The target is the transcriptional regulator SlyA from Betaproteobacteria.

Target sequence: MTQMPAPKTRKAAAASTPKPAVPAKLDFDLLPGLIGYQLRLTQLAIFGDFGHSLLDQAISPGRFGVLVLIGANPGMTQSRLALATQLDRSTMVAVIDQLEARHLVERRSAPNDRRSNALWLTEDGKKLLRAMKRRVRAHETHIAAALGDDDTARLIDMLARIRKHLQPKQAGQD

Starting binder: MELPNDANLIDLFRFVYSYVKGDREKAAKYLDRYAENFGRLSPEARRMAERLKRAFEENDAFEVAEVVSLLLP

Here is the predicted structure of the unmutated complex.
Amino acid sequence: MTQMPAPKTRKAAAASTPKPAVPAKLDFDLLPGLIGYQLRLTQLAIFGDFGHSLLDQAISPGRFGVLVLIGANPGMTQSRLALATQLDRSTMVAVIDQLEARHLVERRSAPNDRRSNALWLTEDGKKLLRAMKRRVRAHETHIAAALGDDDTARLIDMLARIRKHLQPKQAGQD
Amino acid sequence: MELPNDANLIDLFRFVYSYVKGDREKAAKYLDRYAENFGRLSPEARRMAERLKRAFEENDAFEVAEVVSLLLP
Repeated sequence: MTQMPAPKTRKAAAASTPKPAVPAKLDFDLLPGLIGYQLRLTQLAIFGDFGHSLLDQAISPGRFGVLVLIGANPGMTQSRLALATQLDRSTMVAVIDQLEARHLVERRSAPNDRRSNALWLTEDGKKLLRAMKRRVRAHETHIAAALGDDDTARLIDMLARIRKHLQPKQAGQD
Repeated sequence: MELPNDANLIDLFRFVYSYVKGDREKAAKYLDRYAENFGRLSPEARRMAERLKRAFEENDAFEVAEVVSLLLP
């Protein structure tokens, strides 16, 4: 819900007090018709709802995804996890440090390769992930209610098709 | 770059939720608190917090969304 007043013809550079004004009325021109514009704004709304629904967990959508991947792939290295999530190495180290400090994840390293720390959920991490999965499924149902089951499935498929079309060719297709 | 800790995440989520609902007074409150606490962690965190505040003040929802996505890996 936006509370924008009618647009003024020209915003005067007043010598008076600065005012954090929302423009009275904006012409968004072509923007609402762009897939990327709609996707970015939709993502923002979903992030807000996700965070609000899961405040007591203090877990971002990205950190939830990391816990999911570690749980499904015990012993996965930080390097492979960074690749799978498209996060740079330093960001992934910081994420794992925070999860380890909360006793949700543990690092194990092979004697021969300290750069290949393997990741495992702790028992507390498994418990938290199970609880979060239930809440995330409920959250997904809530946002999908605007569309219904069939349209939700179609949307997910259409988004996947756009991503595939825009990806570089896979190895072996060169 | 420094990532939000648990307390920072809560304020960031409350900011985003309030912003999307159009409650600019609450959004500003949570954003100020977020920026104060997160911005002290490093020069990079300060720059990101300031970028978010500017996007909010200008009501540039696309830029708000972009900065938030960088803060929630």

All structures and binding effects here are computed predictions, not measurements.

## Mutant 1: L72N

Problem: Binder loop residue L72 rests against target F47. Should L72N go into the affinity-maturation round?

Solution: Yes; it is predicted to boost binding and is carried forward. N72 keeps the F47 contact and hydrogen-bonds to target S60 and R63. A smaller side chain may fit better here.

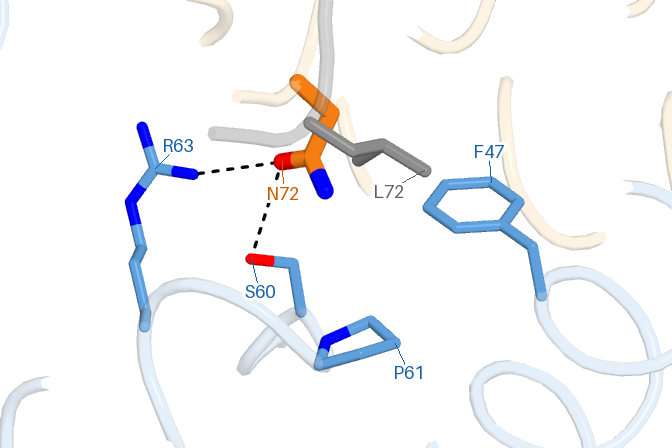
L72N near target F47, S60 and R63, with the old side chain gray, the new one orange and target residues blue. Dashes in these pictures mark polar contacts in a single prediction; the text follows the consensus of the predictions, so the two can differ.

## Mutant 2: P73V

Problem: The binder's terminal P73 grazes target G62, L87 and T91. What verdict would you give P73V?

Solution: Favourable; predicted binding goes up, and the mutation is kept. V73 meets L87, and its backbone hydrogen-bonds to target R63, perhaps helped by losing proline's constraint.

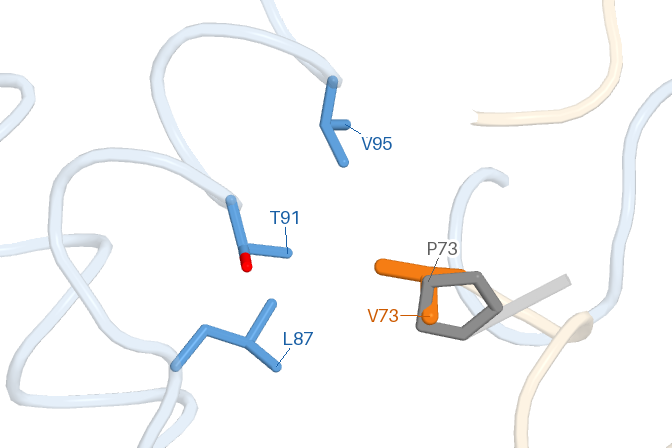
P73V beside target L87, T91 and V95.

## Mutant 3: F13N+S69A

Problem: In binder helix 1, F13 contacts target F47, G51, L55, I59 and S60; in helix 4, S69 hydrogen-bonds to target R40. Is F13N+S69A better, worse or equivalent?

Solution: Equivalent in predicted binding, so neither is kept. N13 retains G51 and hydrogen-bonds to the I59 backbone, while A69 only brushes the target. Gains and losses may cancel.

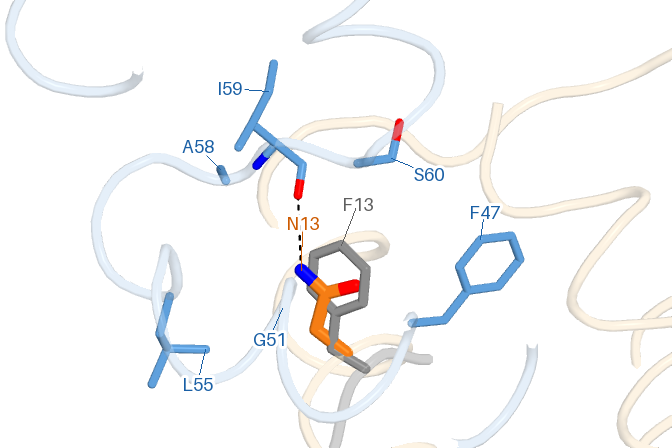
F13N among target F47, G51, L55 and I59.

## Mutant 4: N72L

Problem: Binder N72 now touches target F47 and P61 and hydrogen-bonds to the G62 backbone. Say we revert it with N72L. Gain, loss or no real change?

Solution: A predicted loss, so N72 stays. Leucine makes backbone hydrogen bonds to target S60 and G62, but binder L12, F13 and V16 lose F47. Its bulk may disturb their packing.

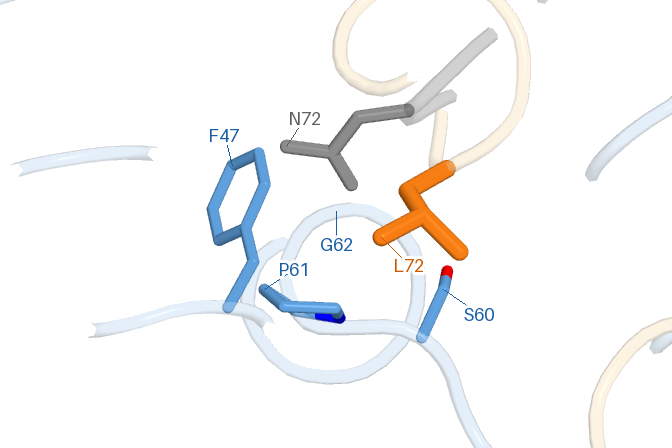
N72L near target F47, S60, P61 and G62.

## Mutant 5: N72V

Problem: Should N72V, at the same binder position beside target F47, P61 and G62, go into affinity maturation?

Solution: Optional; predicted binding is about the same, and N72 stays. Valine touches F47 and makes a backbone hydrogen bond to target S60, suggesting that compactness matters more than a polar side chain.

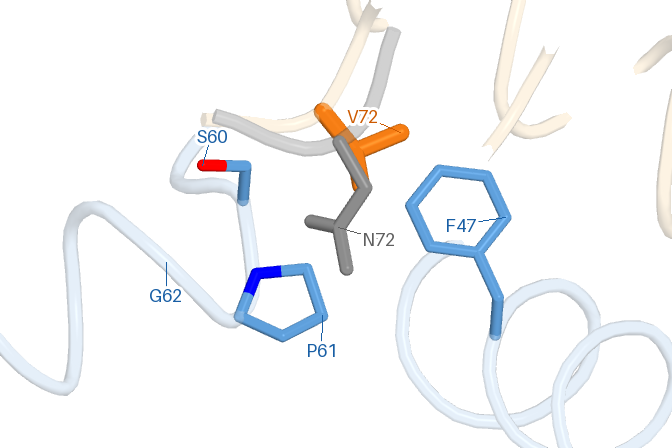
N72V near target F47, S60, P61 and G62.

## Mutant 6: L9T

Problem: L9, in binder helix 1, lies against target I59 and S60. What is the verdict on L9T?

Solution: Unfavourable; predicted binding goes down. Threonine touches target A58 instead, and is probably too short and polar to replace leucine's packing.

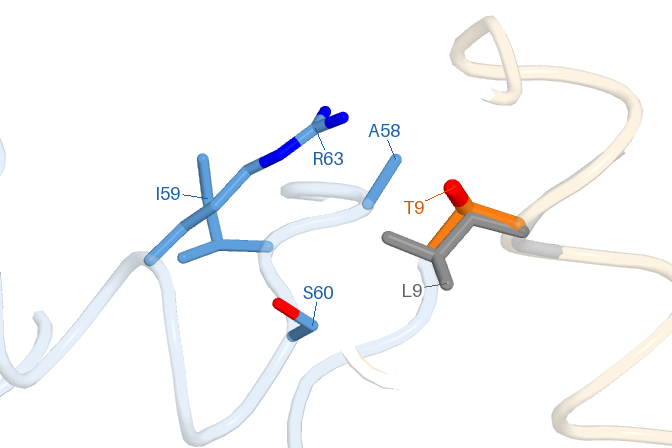
L9T beside target A58, I59 and S60.

## Mutant 7: V16I+V73I

Problem: V16, in binder helix 1, contacts target L44, F47 and G48; binder V73 contacts target R63 and L87. Evaluate V16I+V73I: better, worse or equivalent?

Solution: A worse binder, as modelled. I16 loses F47, and I73 trades its partners for backbone hydrogen bonds to target S60 and G62. Extra bulk at either position could be responsible.

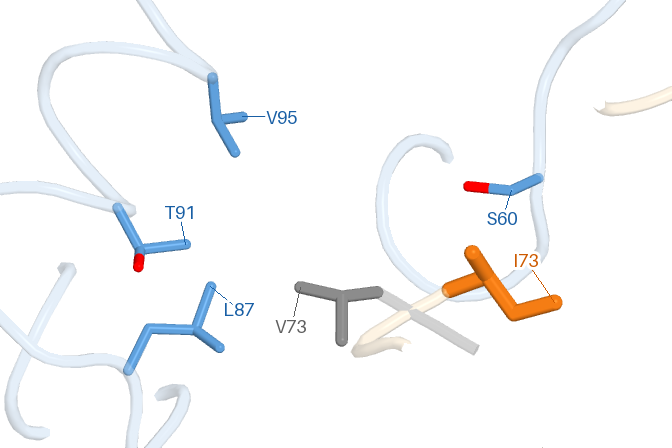
V73I near target S60, L87 and T91.

## Mutant 8: L3Y

Problem: Binder loop residue L3 touches target A94 and V95, and its backbone hydrogen-bonds to Q98. Say we engineer in L3Y. Gain, loss or no real change?

Solution: A predicted loss. Tyrosine instead contacts and hydrogen-bonds to target T91. Its ring may be too large for the small hydrophobic patch leucine covers.

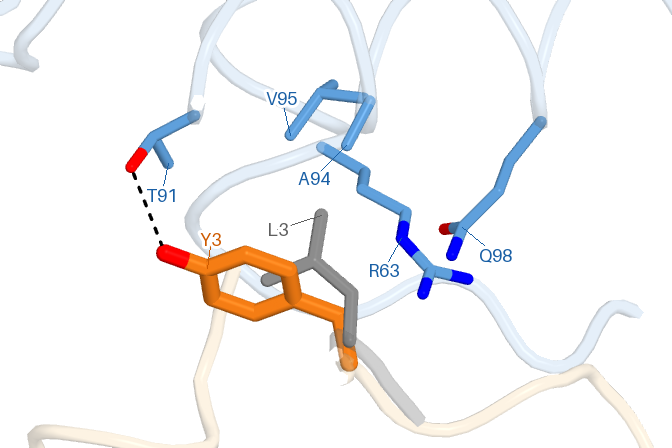
L3Y among target T91, A94, V95 and Q98.

## Mutant 9: V20Q

Problem: V20, in binder helix 1, sits against target L44 and A45. Should V20Q go into affinity maturation?

Solution: No; it is expected to undermine binding. Glutamine has the same partners, so contacts alone do not explain this. Burying its amide against nonpolar residues may be costly.

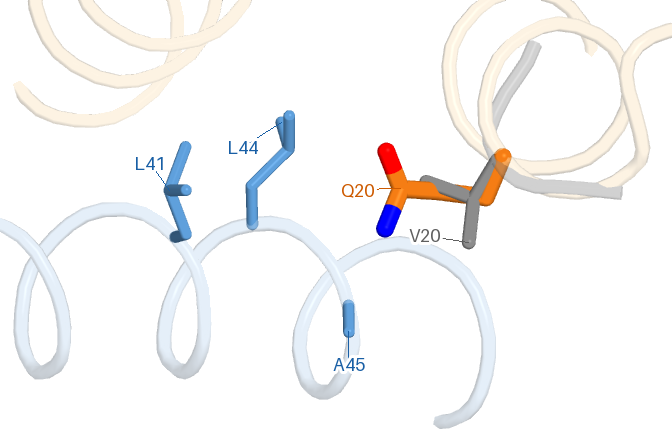
V20Q beside target L41, L44 and A45.

## Mutant 10: R24F+F62L

Problem: R24, in binder helix 2, has no lasting target contact; F62, in helix 4, touches target Y37 and R40. What verdict would you give R24F+F62L?

Solution: Very favourable; predicted binding rises sharply, and both join the best design so far. F24 meets target loop residues P20 and P23, while L62 keeps Y37 and R40 and adds L41. Both plausibly extend hydrophobic packing, but their contributions cannot be separated.

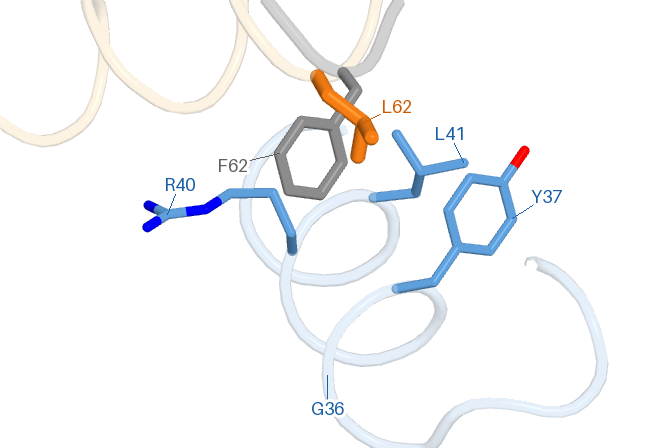
F62L near target Y37, R40 and L41.

## Mutant 11: E66D

Problem: E66, in binder helix 4, forms a salt bridge with target R40. Is E66D better, worse or equivalent?

Solution: Equivalent in predicted binding, so E66 stays. Aspartate preserves the salt bridge, suggesting that either acid can reach.

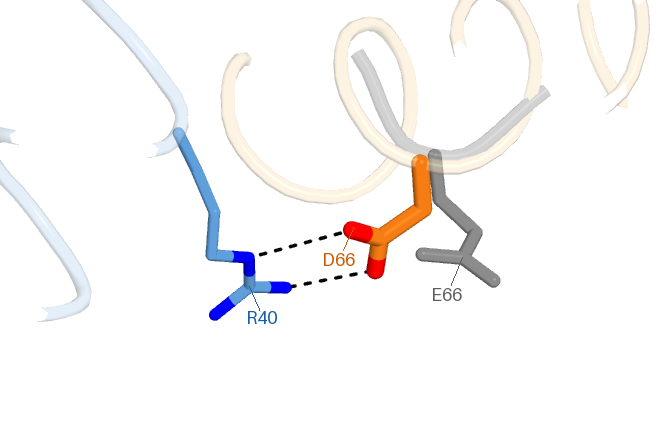
E66D beside target R40.

## Mutant 12: P4V+E66D

Problem: Binder loop residue P4 makes backbone hydrogen bonds to target R63 and Q98, while binder E66 pairs with target R40. Does P4V+E66D bring a gain, a loss or no real change?

Solution: A predicted loss. The salt bridge survives, but V4 loses Q98. Since E66D alone is neutral, P4V is the likelier cause, perhaps by loosening the loop.

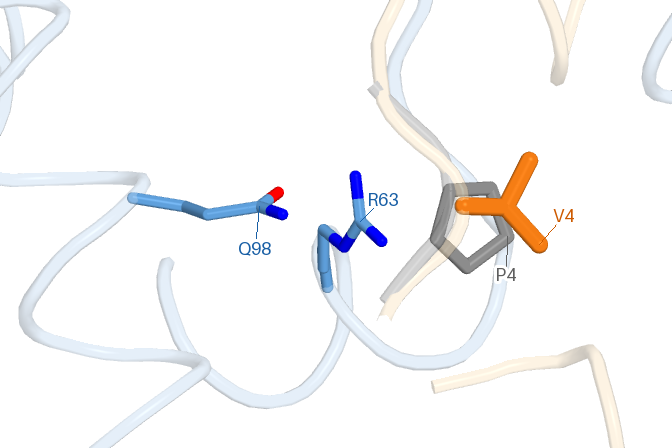
P4V near target R63 and Q98.

## Mutant 13: L12Y

Problem: L12, in binder helix 1, leans on target F47. Should L12Y go into affinity maturation?

Solution: No; it is predicted to undermine binding severely. The mutant cannot be placed reliably on the target, so its contacts are unknown. Tyrosine may overcrowd the region around F47.

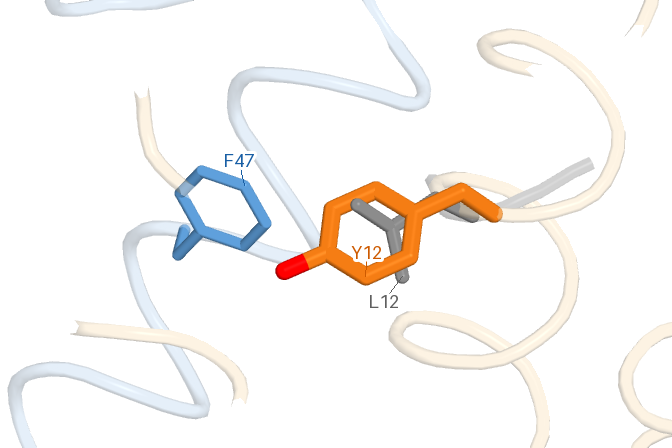
L12Y beside target F47.

## Mutant 14: P4I

Problem: Binder P4 holds target R63 and Q98 through its backbone. What is the verdict on P4I?

Solution: Very unfavourable; predicted binding falls steeply. I4 keeps only Q98, and binder N72 and V73 lose hydrogen bonds to target G62 and S60. As with valine, losing proline's rigidity may be the cause.

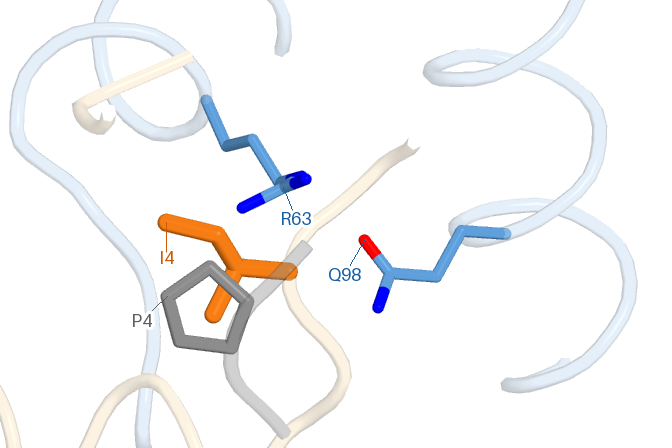
P4I near target R63 and Q98.

## Mutant 15: F13Q+N37A

Problem: Binder F13 covers target F47, G51, L55 and S60; N37, in binder helix 2, has no stable target partner. Evaluate F13Q+N37A: better, worse or equivalent?

Solution: Worse in predicted binding. Q13 hydrogen-bonds to the target I59 backbone but loses L55 and S60, while A37 gains no partner. Reduced packing may contribute, though this pair cannot isolate the cause.

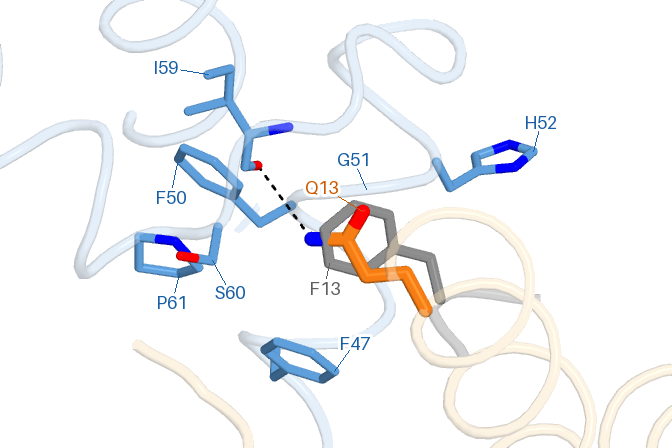
F13Q among target F47, G51, I59 and S60.

## Mutant 16: F13Q

Problem: Say we engineer F13Q alone into the binder, replacing the ring against target F47, G51, L55 and S60. Gain, loss or no real change?

Solution: A predicted loss, even without N37A. Q13 retains only G51 and hydrogen-bonds to the target I59 backbone. Asparagine makes the same contacts yet is tolerated alongside S69A, so lost packing is not a full explanation.

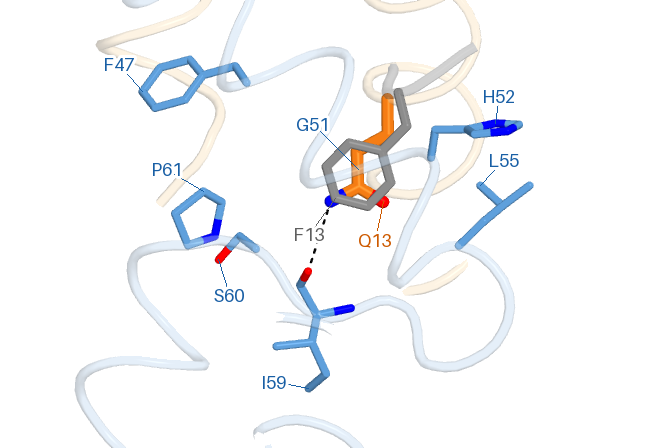
F13Q among target F47, G51, L55 and I59.

## Mutant 17: D32Y

Problem: D32, in binder helix 2, touches target S16 and hydrogen-bonds to the side chain and backbone of T17. Should D32Y go into affinity maturation?

Solution: No; predicted binding is far weaker, and no reliable bound arrangement emerges. A bulky tyrosine probably cannot reproduce the small carboxylate's hydrogen bonds.

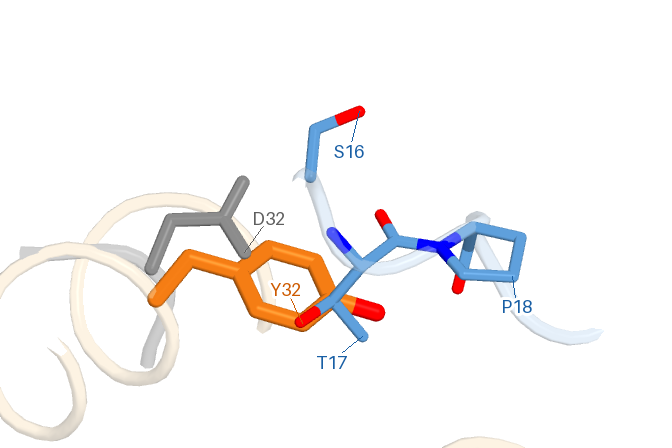
D32Y laid onto the earlier design's pose, near target S16, T17 and P18.

## What SlyA wants from a binder

The overall best design carries R24F+F62L+L72N+P73V and is predicted to bind far better than the start, with a confidently modelled interface.

Final binder: MELPNDANLIDLFRFVYSYVKGDFEKAAKYLDRYAENFGRLSPEARRMAERLKRAFEENDALEVAEVVSLLNV

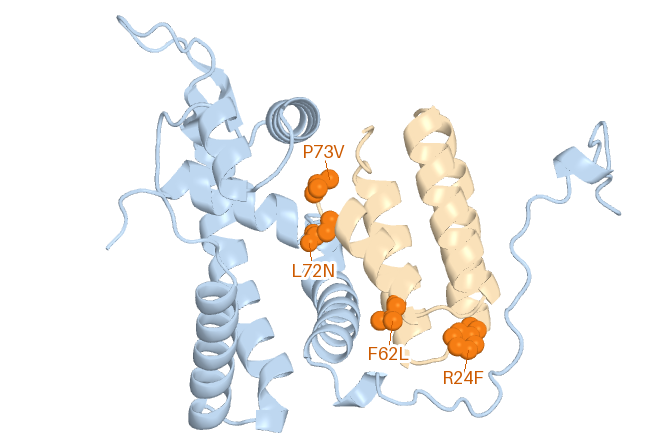
The final complex, with the target pale blue, the binder pale orange and side chains that differ from the start as orange spheres.

The predictions favor a hydrophobic face against target L44, F47 and L55, built from binder L12, F13, V16 and V20 and supported by V64, A65 and V68, with L9 nearby. They also favor binder F24 and L62 together, reaching target P20, P23 and L41.

Around that face, they favor leucine at binder position 3, proline at 4, compact asparagine or valine at 72, and valine at 73. Binder D32 suits target T17, and either acid at binder position 66 pairs with target R40.

The predictions argue against tyrosine at binder positions 3, 12 and 32, valine or isoleucine at 4, threonine at 9, glutamine at 13 and 20, and leucine at 72. A new hydrogen bond does not reliably improve predicted binding when it comes at the expense of existing packing.